# Tuning a minibinder against a Streptomyces L,D-transpeptidase

The target is an L,D-transpeptidase family protein from an unclassified Streptomyces, possibly a single domain of it: MAEPPVGGPDTAGRLPGVGERLYAGIPADTGQAVVVYGDAEDSPDSEVVFYEREGSVWYEAGRWWGHNGRAGWTTDHHEGDLRTPVGVFTLTDAGGVLDYPRSGLPYDHNTVSYRVPKGWGEKHRNDFDHVIAIDYNRIPGTPPSDPTRPEGQKKGGGIWMHVDHGDGTSGCVTLPEDGLDYLLYTLEPERRPVVVMGDRENLES

The starting binder has 76 residues: DDRRRRIIRRAERFARRLYNRLSDWQQRILQRSRRRGNNRRDRREIRALSDIMMAIREILRFLADLDDGDYDFLER

This is the structural model for those sequences.
Amino acid sequence: MAEPPVGGPDTAGRLPGVGERLYAGIPADTGQAVVVYGDAEDSPDSEVVFYEREGSVWYEAGRWWGHNGRAGWTTDHHEGDLRTPVGVFTLTDAGGVLDYPRSGLPYDHNTVSYRVPKGWGEKHRNDFDHVIAIDYNRIPGTPPSDPTRPEGQKKGGGIWMHVDHGDGTSGCVTLPEDGLDYLLYTLEPERRPVVVMGDRENLES
Amino acid sequence: DDRRRRIIRRAERFARRLYNRLSDWQQRILQRSRRRGNNRRDRREIRALSDIMMAIREILRFLADLDDGDYDFLER
């Protein structure tokens, strides 16, 4: 009889800190989940934790500090609100200024589409070395840079996981480059990966 | 250089307006396509609009470099 894999915290059968409302949004056959734990509704600070499922149990496989929208979190995101959308979203496509041949996700290497504008400043230089698209108001299966917004432009979009720059974003989620590297290497389309993200109160609800 | 900056800003505003109009058009096609189901013409039009919109984004990035400015024409 095989021993269960050694894993993360004390939650059997579901993701730590994620209540029934958001957990119900995770497809039953999903085997990989990234949870973004925002500190508070108005906080730009978050912790990104990667879990893999074996059987009915989720095990922690990685953990990093990061940032979210400068104004915090929202359940009703709009262009320009500086908040990160709360919810469960699939992770289907990646890309960046730098190539990543070992990416498990389809990868769009493009030195123009992901170029950081010069005027953003030195701390942003590496922001889009690698990105993972979060499937909010976009077409899954297209490059992260695809501009199509199924729910319209006013609902925003282009919400990515990207390289951290030390402070809050305009709506994206960040983590260190080594965390993105780990996710690019490890996420598998056949495991139906998702991100579950929000401030801790929304996550627990 | 003030004149050059004004010309660059005017070009940026024009490009942003065009981008927004194309996005609105594409959104209308997407809504129509959801009602009608799979349609080869709709898919081609959506793709073409995305290509044009990406080209406009590239123009906006180059205009930002010319002005040495910080342009946030899409949510990041």

The site is mostly loops. Binder helix 1 lies against target residues T148 to Q153, helix 2 runs from around P147 to the V112–K118 stretch, and the C-terminal tail reaches W120 and S170. Residues numbered above 76 always belong to the target, and lower ones to the binder unless marked otherwise.

All structures and binding changes here come from computation, with no measurement to confirm them. Each variant is made from, and compared with, the best design so far, called the parent.

## 1. M54L

M54, on helix 2, rests against the target's S145 and P147. Leucine is predicted to improve binding, and the swap is carried forward. L54 keeps only the P147 contact, so the contacts alone don't explain the gain; a less flexible side chain may cost less to immobilize.

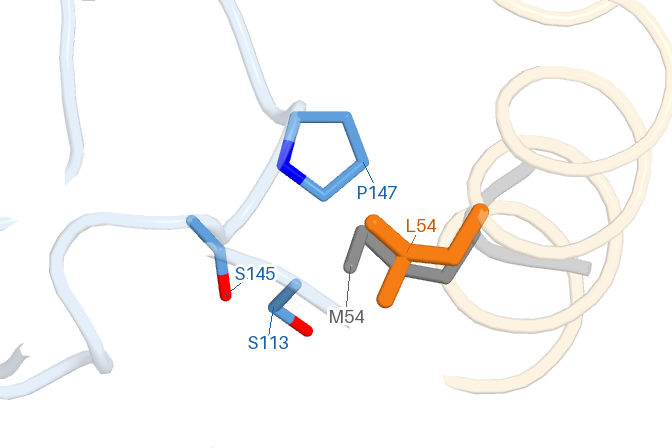
M54L beside target S113, S145 and P147, with the old side chain gray, the new one orange and target residues blue. The close-ups each come from a single predicted structure, whose polar contacts are dashed; the description keeps to bonds found in a majority of the models.

## 2. R61V

R61, also on helix 2, hydrogen-bonds to the backbone of target S113 and lies against the similarly charged R115. The swap is predicted to be harmless, and the parent stays. V61 meets P117 instead, while the tail loses contacts with W120. Relief from charge repulsion may roughly offset the losses.

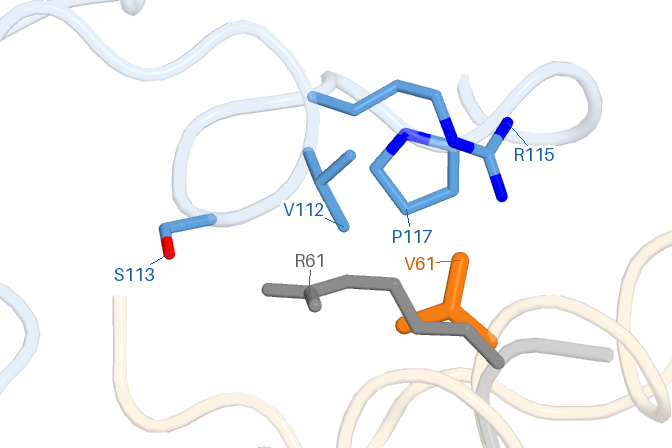
R61V with target V112, S113, R115 and P117.

## 3. Q27L

On helix 1, Q27 hydrogen-bonds to the backbone of target P150 and touches G152. With leucine the modelled interaction gets stronger, and this becomes the parent. L27 covers both P150 and G152, although Q31 also loses its bond to P150. Proline and glycine offer a surface that probably rewards nonpolar packing more than exposed hydrogen bonds.

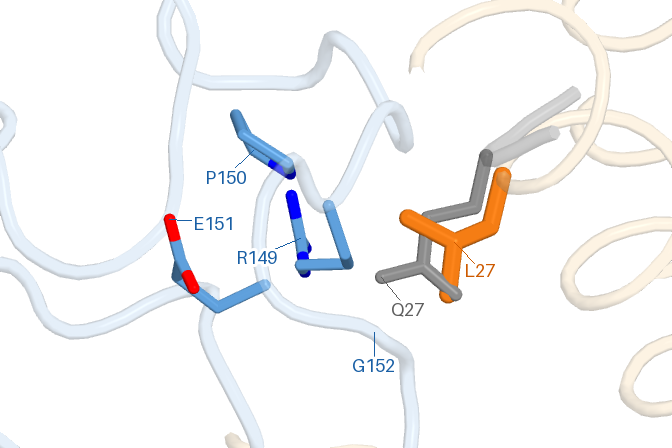
Q27L with target R149, P150, E151 and G152.

## 4. Q26R and S50K

Q26 on helix 1 and S50 on helix 2 both hydrogen-bond to target T148, and S50 also sits against P147. The pair is predicted to be very harmful and is dropped. The binder has no reliable placement, leaving no new contacts to read. Long, positive side chains plausibly crowd T148, close to R149, but either swap could be responsible.

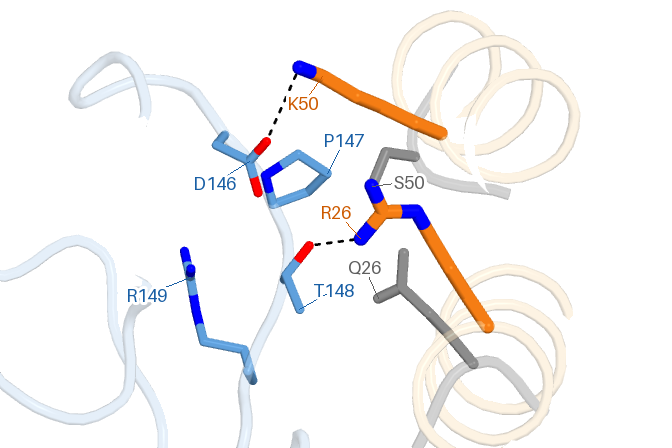
Q26R and S50K with target D146, P147, T148 and R149.

## 5. Y71L and D72M

In the tail, Y71 leans on target P117, while D72 only grazes W120 and S170. Predicted binding is essentially unchanged, so neither swap is kept. L71 brushes W120, and M72 brushes target R70 and S170. Added hydrophobicity seems to buy little without a snug fit.

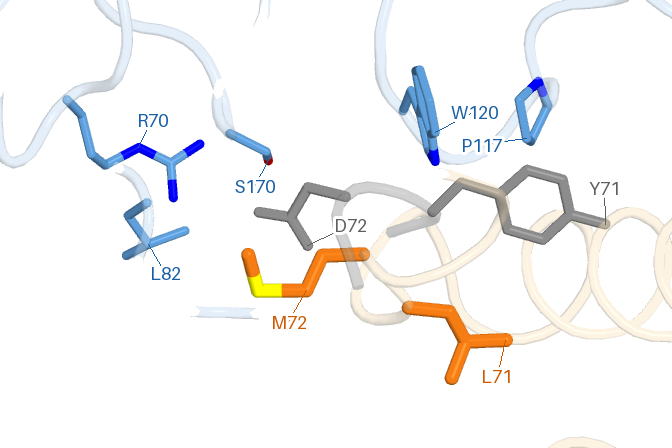
Y71L and D72M with target R70, L82, P117, W120 and S170.

## 6. Y19W and L27E

Y19, on helix 1, skims target P147 and Q153; L27 covers P150 and G152. The modelled interaction gets much weaker, and the parent stands. W19 remains peripheral, E27 hardly reaches G152, and S23 and Q26 lose their bonds to Q153 and T148. I suspect the glutamate, which puts negative charge on a nonpolar patch beside E151, though the tryptophan cannot be excluded.

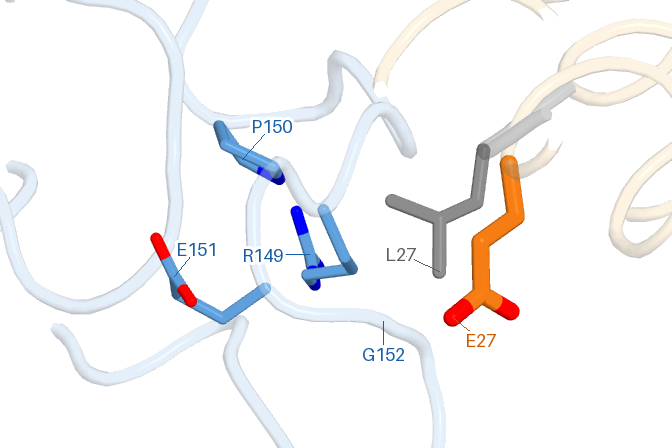
L27E with target R149, P150, E151 and G152.

## 7. D68T

D68, in the tail, makes only glancing contact with target G119. Threonine is predicted to be harmless and is not retained. It stays just as marginal, which probably explains the indifference, although R61 gains a bond to the V112 backbone.

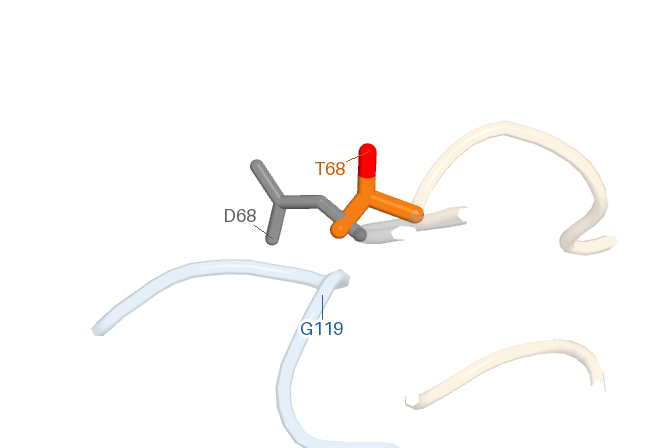
D68T with target G119.

## 8. E75N and R76Y

At the tail's tip, E75 touches target E79 and hydrogen-bonds to the G80 backbone, while R76 lies against W120, F128 and W160. Together the swaps are predicted to be helpful, and both are carried forward.

N75 now hydrogen-bonds to S170 and the backbone of G157 and G158. Y76 nestles among W120, H124, H165, T169 and S170, bonds to target R70, and pairs its backbone with that of S170. Elsewhere, N20 gains a bond to Q153. A short amide suits exposed glycine backbone and removes a negative charge near E79, while tyrosine combines aromatic packing with a polar tip. Both could contribute, and their shares are unknown.

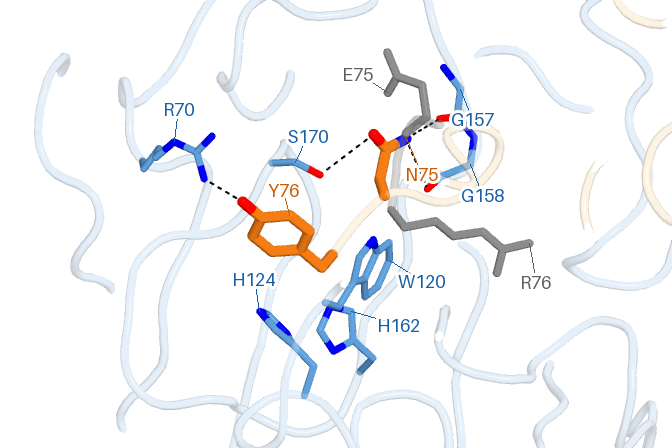
E75N and R76Y with target R70, W120, H124, G157, G158, H162 and S170.

## 9. D65F and N75Q

D65, on helix 2, forms a salt bridge with target R115, and N75 bonds to G157, G158 and S170. This variant is predicted to impair binding severely and is discarded. F65 finds no stable partner, Q75 only skims the residues that asparagine held, and helix 1 loses contacts with Q153. The missing salt bridge, an overlong amide or both could account for it.

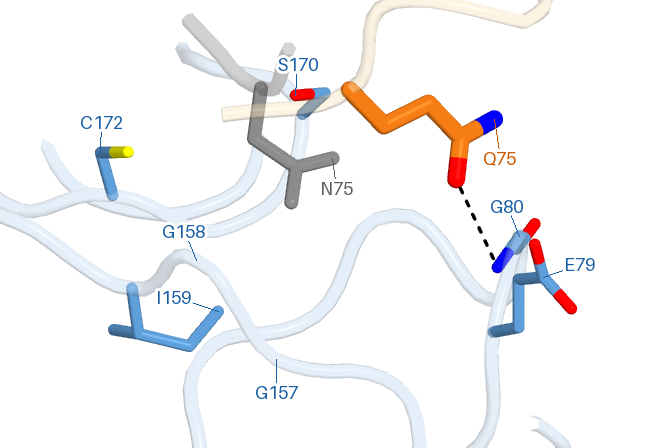
N75Q with target E79, G80, G157, G158, I159, S170 and C172.

## 10. L74F

The tail's L74 sits among target P117, W120, F128 and W160. Phenylalanine leaves the modelled interaction about as strong, and leucine stays. F74 keeps P117 and W120 but loses F128 and W160, suggesting that the larger ring is accommodated without fitting any better.

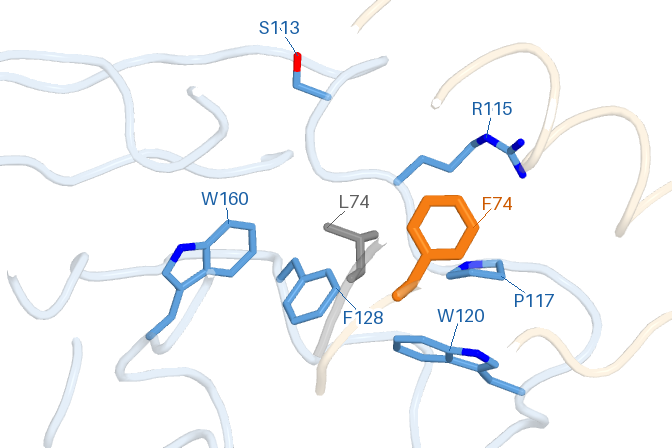
L74F with target S113, R115, P117, W120, F128 and W160.

## 11. Q26L and N75K

Q26 hydrogen-bonds to target T148, and N75 to G157, G158 and S170. Replacing both is predicted to be very harmful, so the parent is kept. No dependable binding arrangement emerges. Leucine cannot supply a side-chain hydrogen bond, and lysine is probably too long for asparagine's place. Each position has figured in another large predicted loss, but never alone.

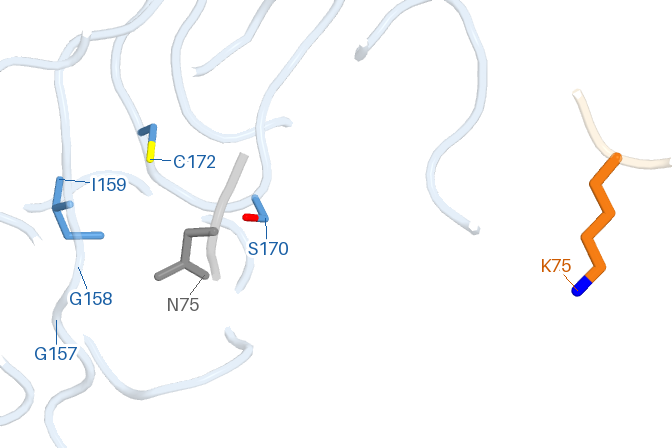
N75K laid onto the parent's pose, with target G157, G158, I159, S170 and C172.

## 12. L54F

L54 rests on target P147. With phenylalanine the modelled interaction gets weaker, and the swap is rejected. The ring contacts S113 and leaves P147, which both methionine and leucine reached. This spot appears to prefer an aliphatic side chain to a bulky aromatic one.

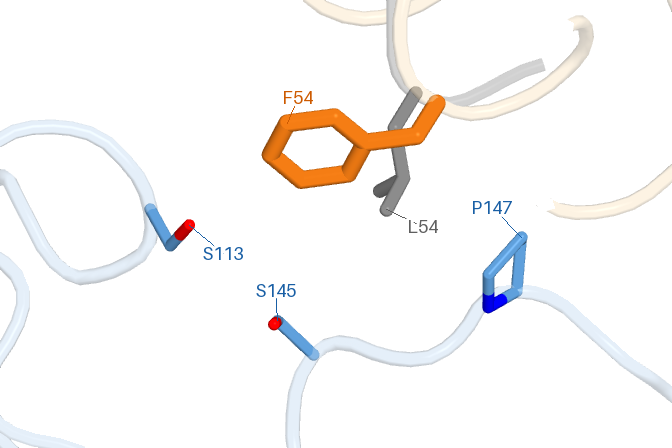
L54F with target S113, S145 and P147.

## 13. F62D

F62, on helix 2, has no persistent target contact in this parent. Aspartate is predicted to be harmless, and the parent stays. D62 forms a salt bridge with target R115, while N20 loses its bond to Q153. Since D65 already pairs with R115, another acid may add little.

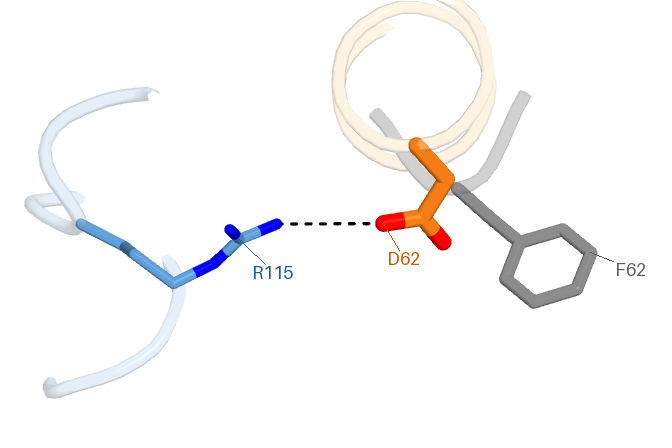
F62D with target R115.

## 14. R61V and Y71A

R61 now bonds to the backbone of target R115, still close to its positive charge, and Y71 leans on P117. The combination is predicted to improve binding and becomes the parent. V61 and A71 both touch P117, E58 gains a bond to S113, and L74 loses F128 and W160.

Smaller side chains may let the binder settle around the proline without the arginine repulsion. R61V alone was neutral in an earlier parent, so the gain could come from Y71A, the pairing or the intervening swaps.

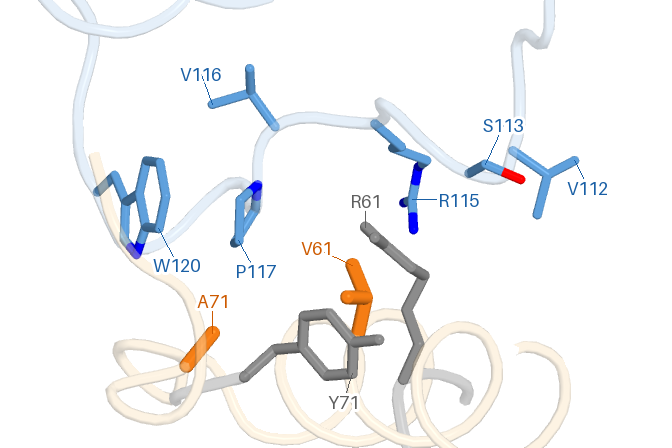
R61V and Y71A with target V112, S113, R115, V116, P117 and W120.

## 15. N20Y and E58N

N20, on helix 1, hydrogen-bonds to target Q153; E58, on helix 2, touches V112 and bonds to S113. The predicted effect is neutral, and neither swap is kept. Y20 lies against Q153 and bonds to E79, while N58 retains only V112. R47 gains a salt bridge with D146, but R34 loses its bridge with E151 and Q26 its bond to T148. Gains and losses may simply cancel.

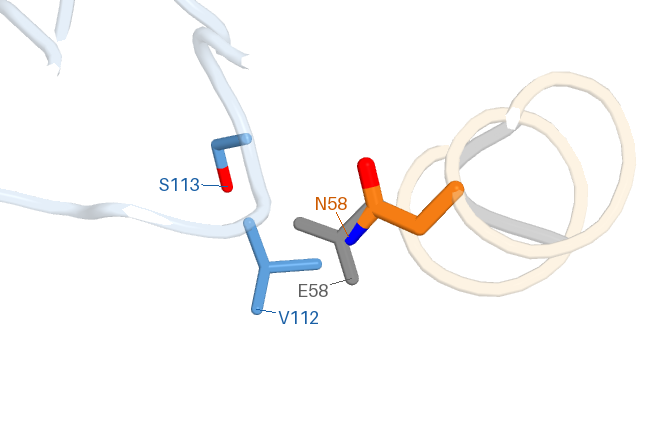
E58N with target V112 and S113.

## 16. E58N

Here E58, with its contacts to target V112 and S113, is changed by itself. The swap is predicted to be harmless, and the parent remains. N58 again keeps V112 and loses S113, so that hydrogen bond appears dispensable.

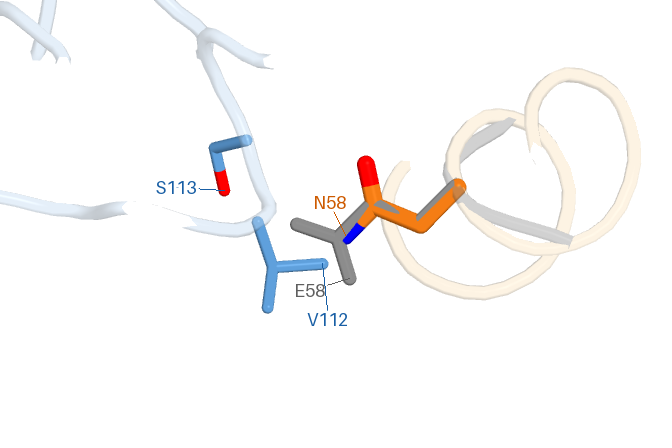
The lone E58N swap with target V112 and S113.

## The final design

The best design is variant 14, carrying Q27L, M54L, R61V, Y71A, E75N and R76Y: DDRRRRIIRRAERFARRLYNRLSDWQLRILQRSRRRGNNRRDRREIRALSDIMLAIREILVFLADLDDGDADFLNY

It is predicted to bind far better than the starting design, and its interface is modelled with confidence.

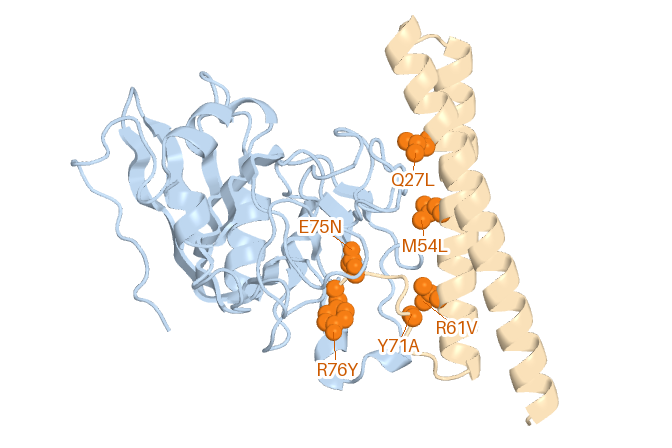
The final complex, with the target pale blue, the binder pale orange and side chains that differ from the start as orange spheres.

## What this target wants

The predictions favor compact nonpolar side chains along the target's proline-containing loops: leucine at binder position 27 by P150 and G152, leucine at 54 by S145 and P147, and valine at 61 with alanine at 71 around P117. At the tail, they favor asparagine at 75, bonding to G157 and S170, together with tyrosine at 76 among W120, H124 and H165.

The polar anchors worth preserving are Q26 and S50 on target T148, and D65 on R115, though the evidence comes from paired swaps and Q26's bond was once lost without a net predicted cost. Positions 58, 62, 68 and 74 tolerate the replacements tried.

The clearest thing to avoid is phenylalanine at 54. The paired variants also argue against glutamate at 27, long positive side chains around T148, and a longer side chain at 75.